The target is GTP cyclohydrolase from Bacteroidales bacterium.

Target sequence: MFLVLVTYIKPIEDVDAHLANHRAYLDKFYSTGNLICSGPQNPRTGGLLLANFANTNEVWNFIHNDPYYLNQIADYKIVAFNPVKYAKGFEQFVK

Starting minibinder sequence: MLLKMSQKQIENYLFALGDAAEDGDPEANEILSEALIKLKKKLPKEEFRSIAKKLYEHQGPYF

Predicted structure:
């Protein structure tokens, strides 16, 4: 399982200009079952994604085609981890 | 033309596109995305910021 930290490196106006393309890109990966959840950070300095991909290379392939990456809107950090304990109902996302 | 519309007219147009995109219309999302990029380039910074903030609040604060 992967945590993807997205940090905005451009003004919020540039972020918002590309937001709809970014959301549509994420929707494709919700449809595939790769994305578990995502949302803005508080304060809104970026976003956070929780995802299942086969390996770290597949996570980078996903990132490299994100409209935010392609338009230099954000920087990305990846944390790979194994969820060994989780709340009731989360079992469907654990691989 | 979007540039001939009042700010409120632009907002309502974008809200309708956003609602359709959230209902799964890929053409509505493409039109919305192109409109946002065009408005950011063509409008004064503060006017675009106001429109974008209202659209973000209308759709809900999802990433």
């Amino acid at each position: 399982m992967f945590l993807v930290l997205v940090t905005y490196i451009k003004p919020i106006e540039d972020v918002d200009a590309h937001l709809a393309n970014h959301r549509a890109y994420l929707d494709k990966f919700y449809s595939t079952g790769n994305l578990i959840c995502s949302g803005p950070q508080n304060p809104r300095t970026g976003g956070l994604l929780l995802a299942n991909f086969a390996n770290t290379n597949e996570v980078w392939n996903f990132i490299h085609n994100d409209p935010y990456y392609l338009n230099q809107i954000a920087d990305y950090k990846i944390v790979a981890f194994n969820p060994v304990k989780y709340a009731k109902g989360f079992e469907q996302f654990v691989k | 033309m979007l540039l001939k519309m009042s700010q409120k007219q632009i907002e309502n147009y974008l809200f309708a596109l956003g609602d359709a995109a959230e209902d799964g219309d890929p053409e509505a999302n493409e039109i919305l995305s192109e409109a946002l990029i065009k408005l950011k380039k063509k409008l004064p910074k503060e006017e675009f910021r106001s429109i974008a903030k209202k659209l973000y609040e209308h759709q809900g604060p999802y990433f």

Every structure and binding outcome here is a computed prediction, and none has been measured.

Problem: If we make the substitution M1N in the binder, do we lose affinity?

Solution: No, predicted affinity is about the same. Position 1 lies in the loop at the start of the binder, where neither methionine nor asparagine makes lasting contact with the target. The starting design remains our baseline, the best design so far.

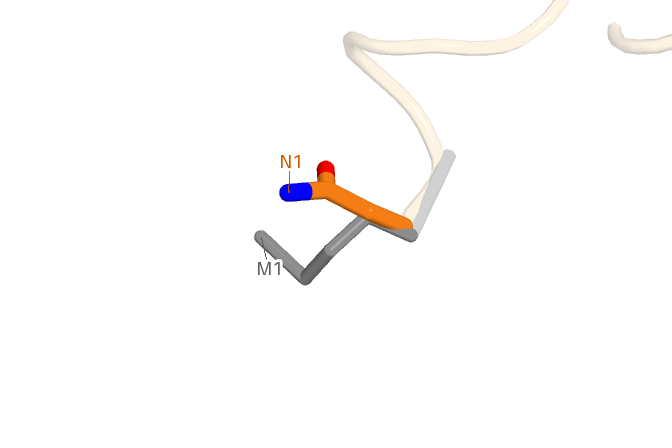
M1N is shown with the old side chain in gray and the new in orange; target residues, blue in the close-ups, are too distant to appear here. Here and below, any dashes link polar atoms that lie close in one sampled model; a bond that most other predictions lack is treated as absent in the text.

Problem: Rate Y56P: helps, hurts, or neutral?

Solution: It hurts predicted binding. Y56, in the binder's third helix, rests against target L19 and R44, whereas the proline variant cannot be placed reliably on the target. Proline removes a large side chain and lacks the amide hydrogen a helix needs, so it may damage both contact and fold. We keep the baseline.

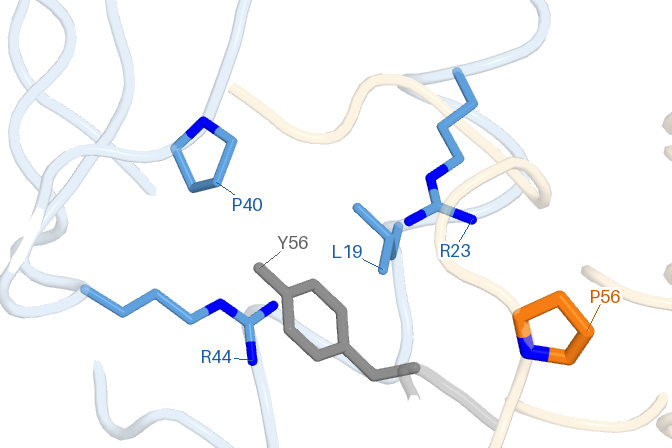
Y56P is laid onto the earlier design's pose, beside target L19, R23, P40 and R44.

Problem: Does S33G help or hurt?

Solution: It helps, according to the prediction. S33, in the binder's second helix, hydrogen bonds to target N21. Glycine gives up that bond and only grazes target A17, A20 and N21, while binder N29 gains a contact with target A24. Removing the side chain may let the helix settle better against this alanine-rich surface. S33G joins the baseline.

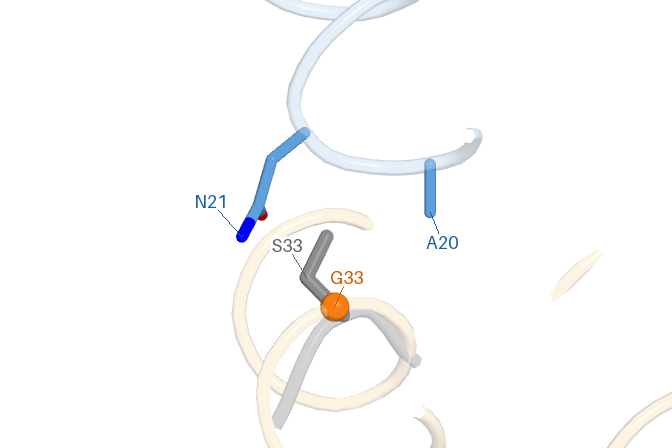
S33G is shown with target A20 and N21.

Problem: What is the binding consequence of I37M/G60S?

Solution: Predicted binding is greatly reduced. Binder I37, in the second helix, leans on target H18, and the backbone of binder G60, in the terminal loop, hydrogen bonds to target R23. The variant has no dependable bound arrangement. Methionine may fit less well than branched isoleucine, or serine may restrict a turn that glycine allows, but this round cannot separate them. Neither is kept.

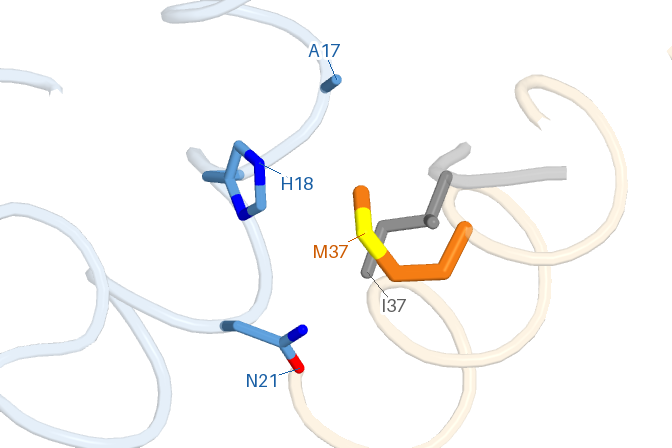
I37M is shown with target A17, H18 and N21.

Problem: Does D25S/K40H do anything to binding at all?

Solution: Yes, it strengthens modelled binding. K40, in the binder's second helix, touches target D14 and A17 and forms a salt bridge with D14. Histidine keeps both neighbours, trades the bridge for a hydrogen bond and also reaches target E13. Elsewhere, binder F63 loses touch with target Y68.

Binder loop position 25 has no persistent contact before or after, so histidine is the likelier cause, although removing the aspartate's charge could matter. Both substitutions enter the baseline.

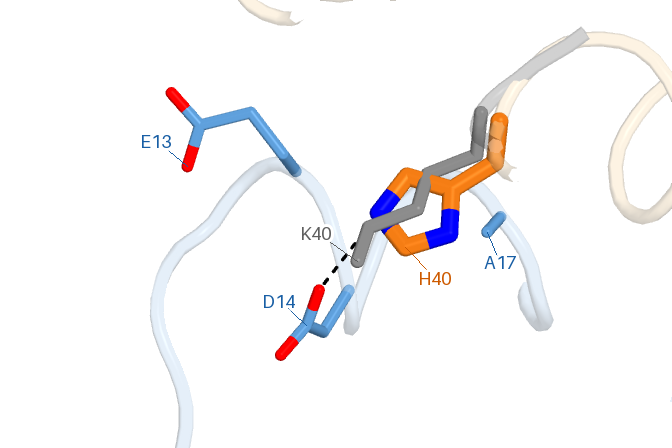
K40H is shown with target E13, D14 and A17.

Problem: If we make L32S/I37V/K53E, do we lose affinity?

Solution: Yes, predicted affinity falls sharply. In the baseline, binder L32 and I37 cover target A20 and H18 respectively, while K53 in the third helix brushes target D16. The variant's placement is uncertain. Serine and valine take nonpolar surface away from the second helix, and glutamate could repel target D16, so any of the three might contribute. The baseline stands.

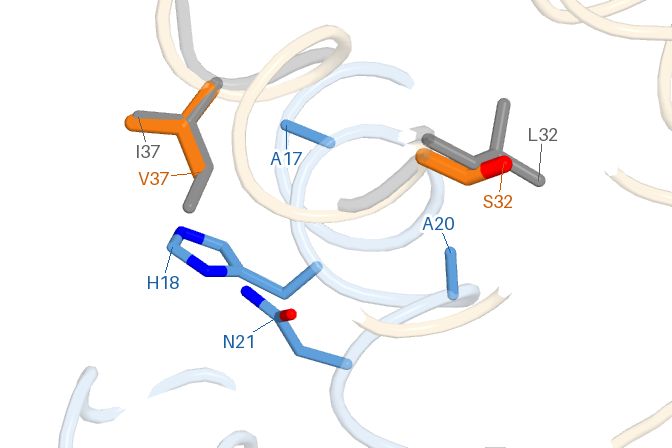
I37V and L32S are shown with target A17, H18, A20 and N21.

Problem: Rate L36M/R49L/P61A: helps, hurts, or neutral?

Solution: It helps predicted binding. In the binder's second helix, L36 sits against target A17, whereas methionine lightly touches D16, A17 and A20. In the third helix, R49L gives up a salt bridge to target E13 but lies against both I12 and E13. In the loop, P61A shifts a glancing contact from target P40 to L19 and R23.

Binder F48 and Y56 now reach target D16, with Y56 also bonding to its backbone. Binder Y56, Y62 and F63 lose contacts with target R44, R23 and Y8 respectively. This suggests a resettled interface, for which no single substitution can take credit. All three are carried forward.

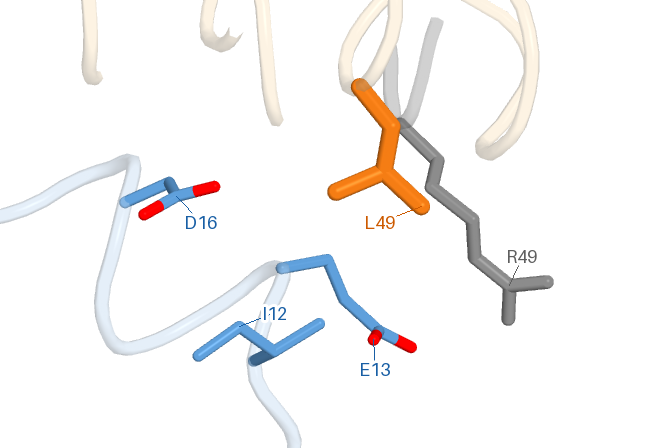
R49L is shown with target I12, E13 and D16.

Problem: Does G33S/M36L help or hurt?

Solution: It hurts predicted binding badly. Both binder positions regain their original contacts, serine bonding to target N21 and leucine resting on A17. Binder N29 leaves target A24 to bond with N21, and binder Y62 gains a backbone hydrogen bond to target R44. Extra hydrogen bonds therefore guarantee nothing, and the seating of the second helix may matter more. We retain G33 and M36.

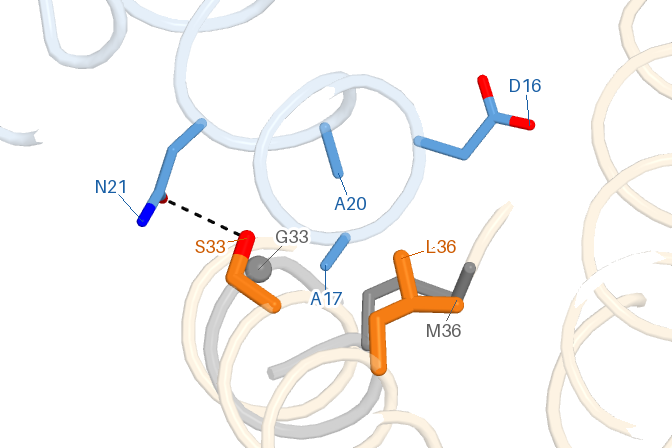
G33S and M36L are shown with target D16, A17, A20 and N21.

Problem: How would you summarise the effect of F48N/Y62W/F63Y on binding?

Solution: Computed binding is much weaker. In the baseline, F48 of the binder's third helix lies across target E13, D16 and A17. In the binder's terminal loop, Y62 meets target P40 and R44, and F63 fills a pocket lined by target V6, H22, L26, S38, G39, P40, G47, L49 and Y68.

The variant gives no trustworthy pose. Lost aromatic surface at 48, extra bulk at 62 and a buried hydroxyl at 63 are all plausible costs. We discard the set.

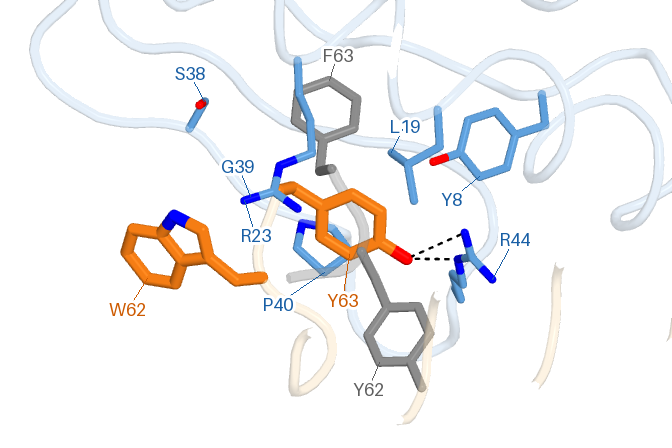
F63Y and Y62W are shown with target Y8, L19, R23, S38, G39, P40 and R44.

Problem: Does M1N/M36L do anything to binding at all?

Solution: Yes, it weakens predicted binding. Binder position 1 still has no regular partner, and leucine at 36 skims target D16, A17 and A20 just as methionine does. Since M1N alone is neutral in the first round, M36L is the probable cause, though the contacts do not explain why. The baseline is unchanged.

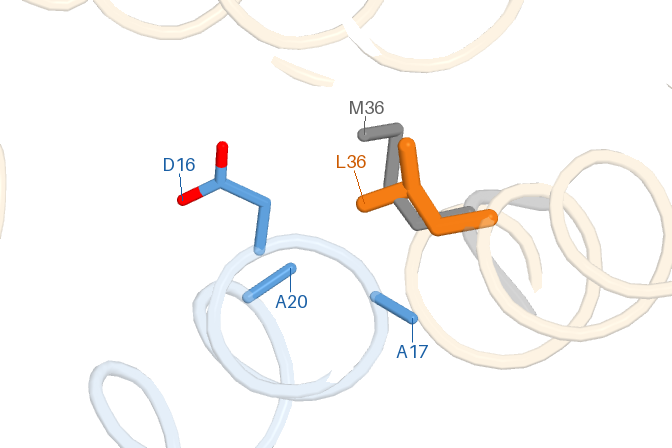
M36L is shown with target D16, A17 and A20.

Problem: If we make L49R/Y56M/E57D, do we lose affinity?

Solution: No, we are predicted to gain it. All three sit in the binder's third helix. Arginine at 49 gives up target I12 and restores the salt bridge to E13. Methionine at 56 loses tyrosine's bond to the backbone of target D16, but keeps contact with D16 and L19 and adds R44. Position 57 engages the target in neither form.

Binder M36 also settles onto target A17, and binder Y62 gains a backbone hydrogen bond to target R44. Charge pairing and methionine's flexibility may both contribute. The trio becomes part of the baseline.

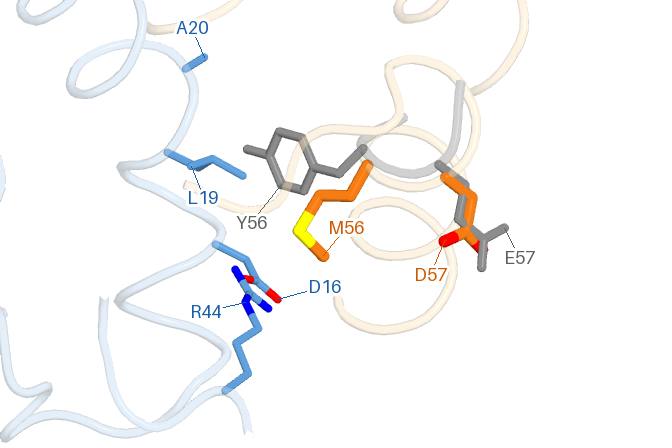
Y56M and E57D are shown with target D16, L19, A20 and R44.

Problem: Rate N29Q/M36L/M56Y: helps, hurts, or neutral?

Solution: It hurts, and the predicted loss is large. Glutamine at 29, in the binder's second helix, keeps target A24 and bonds to the backbone of A20, while leucine at 36 still meets target A17. Tyrosine at 56 bonds to the backbones of target D16 and A20 but loses R44, and binder F63 loses its backbone hydrogen bond to target R23.

M36L is already suspect, and the rigid tyrosine may add to the cost by displacing the terminal loop. None is adopted.

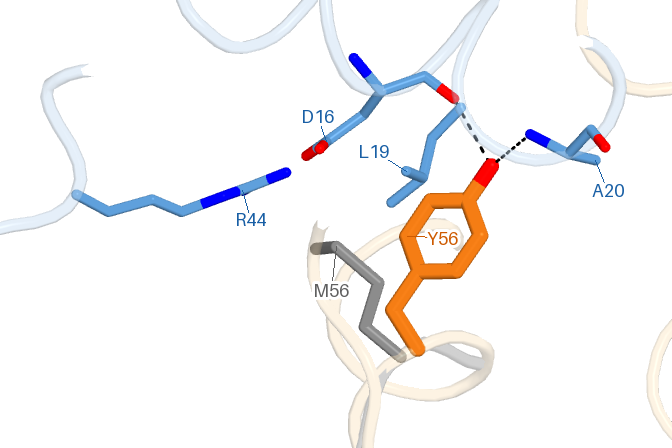
M56Y is shown with target D16, L19, A20 and R44.

Problem: Does N29Q/K38L help or hurt?

Solution: Neither, as predicted binding is about level. Binder Q29 again touches target A24 and bonds to the backbone of A20, without evident benefit. Position 38, also in the second helix, has no stable target partner as lysine or leucine. This points toward M36L and M56Y as the source of the previous round's loss. We stay with the baseline.

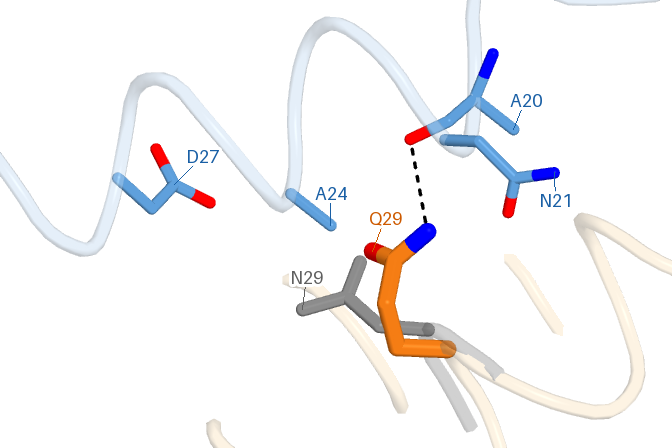
N29Q is shown with target A20, N21, A24 and D27.

Problem: What is the binding consequence of K45D/F48L?

Solution: Modelled binding is severely reduced. K45, in the binder's third helix, lies against target E13, and aspartate puts a negative charge beside that glutamate. Leucine at 48 retains target E13 but loses phenylalanine's reach to D16 and A17. Binder H40 also loses target E13, while binder N29 gains a hydrogen bond to target D27. Repulsion and reduced coverage probably both count, in unknown shares. Both substitutions are dropped.

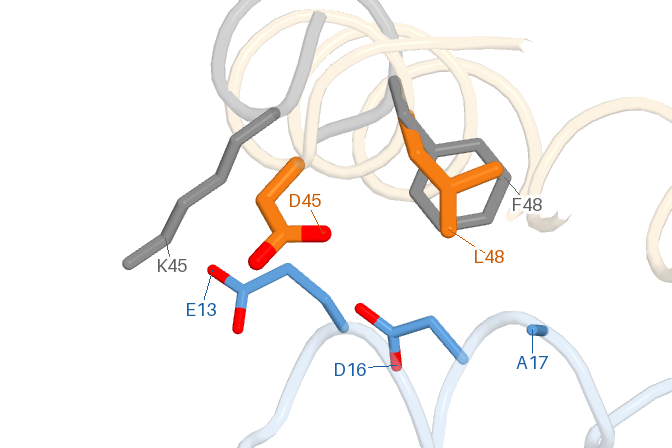
F48L and K45D are shown with target E13, D16 and A17.

Problem: Does Y62L do anything to binding at all?

Solution: Yes, it is predicted to weaken it. Leucine in the binder's terminal loop preserves tyrosine's contacts with target P40 and R44, including the backbone hydrogen bond to R44, so the partners alone do not explain the loss. A flat aromatic ring may lie against proline and arginine better than a branched chain does. Y62 stays.

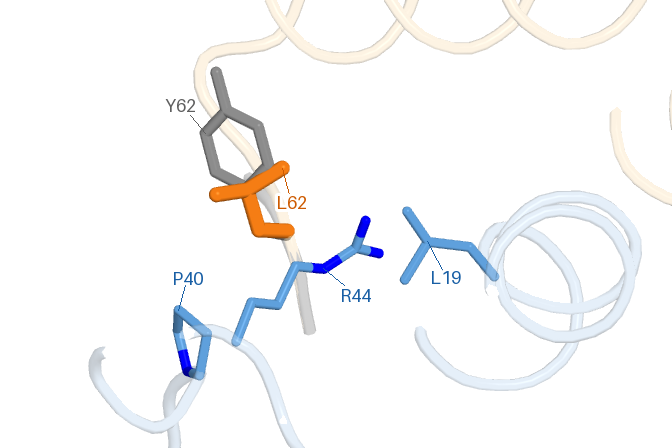
Y62L is shown with target L19, P40 and R44.

Problem: If we make G33S/H40V/M56Y, do we lose affinity?

Solution: Yes, expected affinity falls. Serine at 33 bonds to target N21, and binder N29 again moves from target A24 to N21. Valine at 40 touches target E13 and A17 but cannot supply histidine's hydrogen bond to D14. Tyrosine at 56 exchanges target R44 for a bond to the backbone of D16. Target R23 gains a bond from binder Q59 and loses the backbone bond with binder F63. Any of these shifts could be responsible, and the baseline holds.

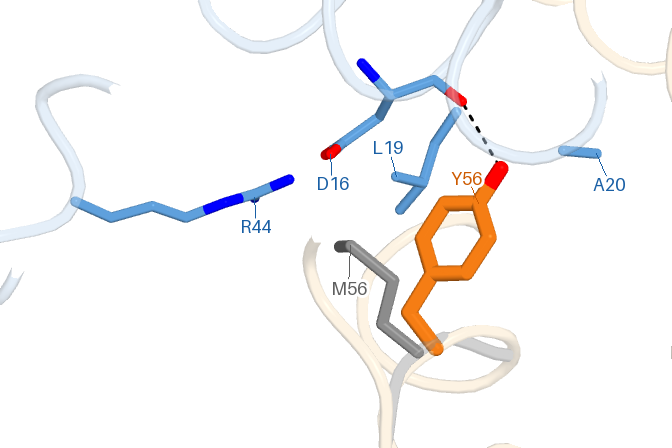
M56Y is shown beside target D16, L19, A20 and R44.

Problem: Rate N29Q by itself: helps, hurts, or neutral?

Solution: It is neutral in the prediction. Asparagine and glutamine both rest on target A24, this time without the bond to A20. This binder position seems to tolerate either length of amide side chain. We keep N29.

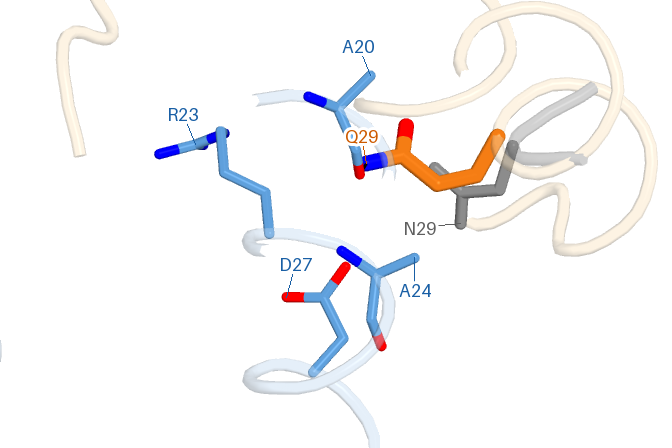
N29Q is shown with target A20, R23, A24 and D27.

Problem: Does L32F/M56Y/F63V help or hurt?

Solution: It hurts predicted binding greatly. Phenylalanine at 32 keeps leucine's contact with target A20, and tyrosine at 56 again swaps target R44 for a bond to the backbone of D16. Valine at 63 reaches only target G39, leaving most of the pocket unfilled. The backbone bonds of binder Y62 and F63 to target R44 and R23 disappear, although binder Q59 bonds to R23. The emptied pocket is the likeliest cause, but F63V is not tested alone. None is retained.

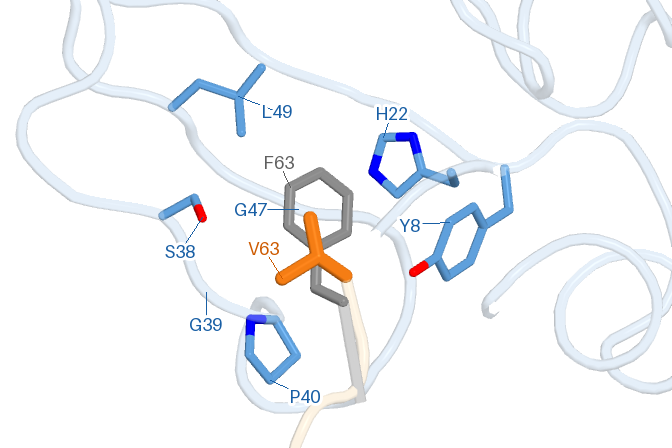
F63V is shown with target Y8, H22, S38, G39, P40, G47 and L49.

The best design overall is the baseline set in round 11, predicted to bind far better than the start and with a confidently modelled interface. It carries D25S/S33G/L36M/K40H/Y56M/E57D/P61A, with position 49 back at its original arginine.

Final sequence: MLLKMSQKQIENYLFALGDAAEDGSPEANEILGEAMIKLHKKLPKEEFRSIAKKLMDHQGAYF

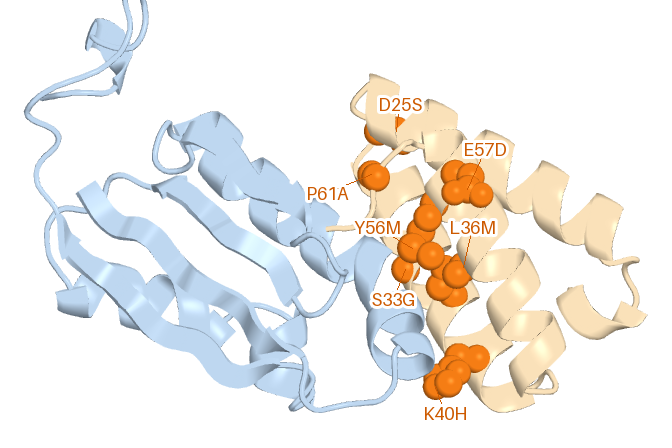
The final complex shows the target in pale blue and the binder in pale orange, with side chains that differ from the start as orange spheres.

What, then, does this target want from a binder? The predictions favor an aromatic terminal loop, with binder F63 filling the pocket around target V6, H22, L26 and L49, and binder Y62 against target P40 and R44. Along the target helix from A17 to A24, they favor glycine at binder position 33, flanked by nonpolar L32, M36 and I37, with either amide at 29.

Around the acidic target residues E13, D14 and D16, the favored binder offers a hydrogen bond from H40, a broad ring at F48 and positive charges at K45 and R49, though leucine at 49 also appears in an improved design. Flexible binder M56 spans target D16, L19 and R44, and binder E22 pairs with target R23.

Single substitutions argue against serine at 33, proline at 56 and leucine at 62. Combined ones suggest, less firmly, avoiding leucine at 36, a return to tyrosine at 56, smaller side chains at 48 or 63, and negative charge facing the acidic patch. Hydrogen bonds are best added only where they preserve the fit of the helices and the terminal loop.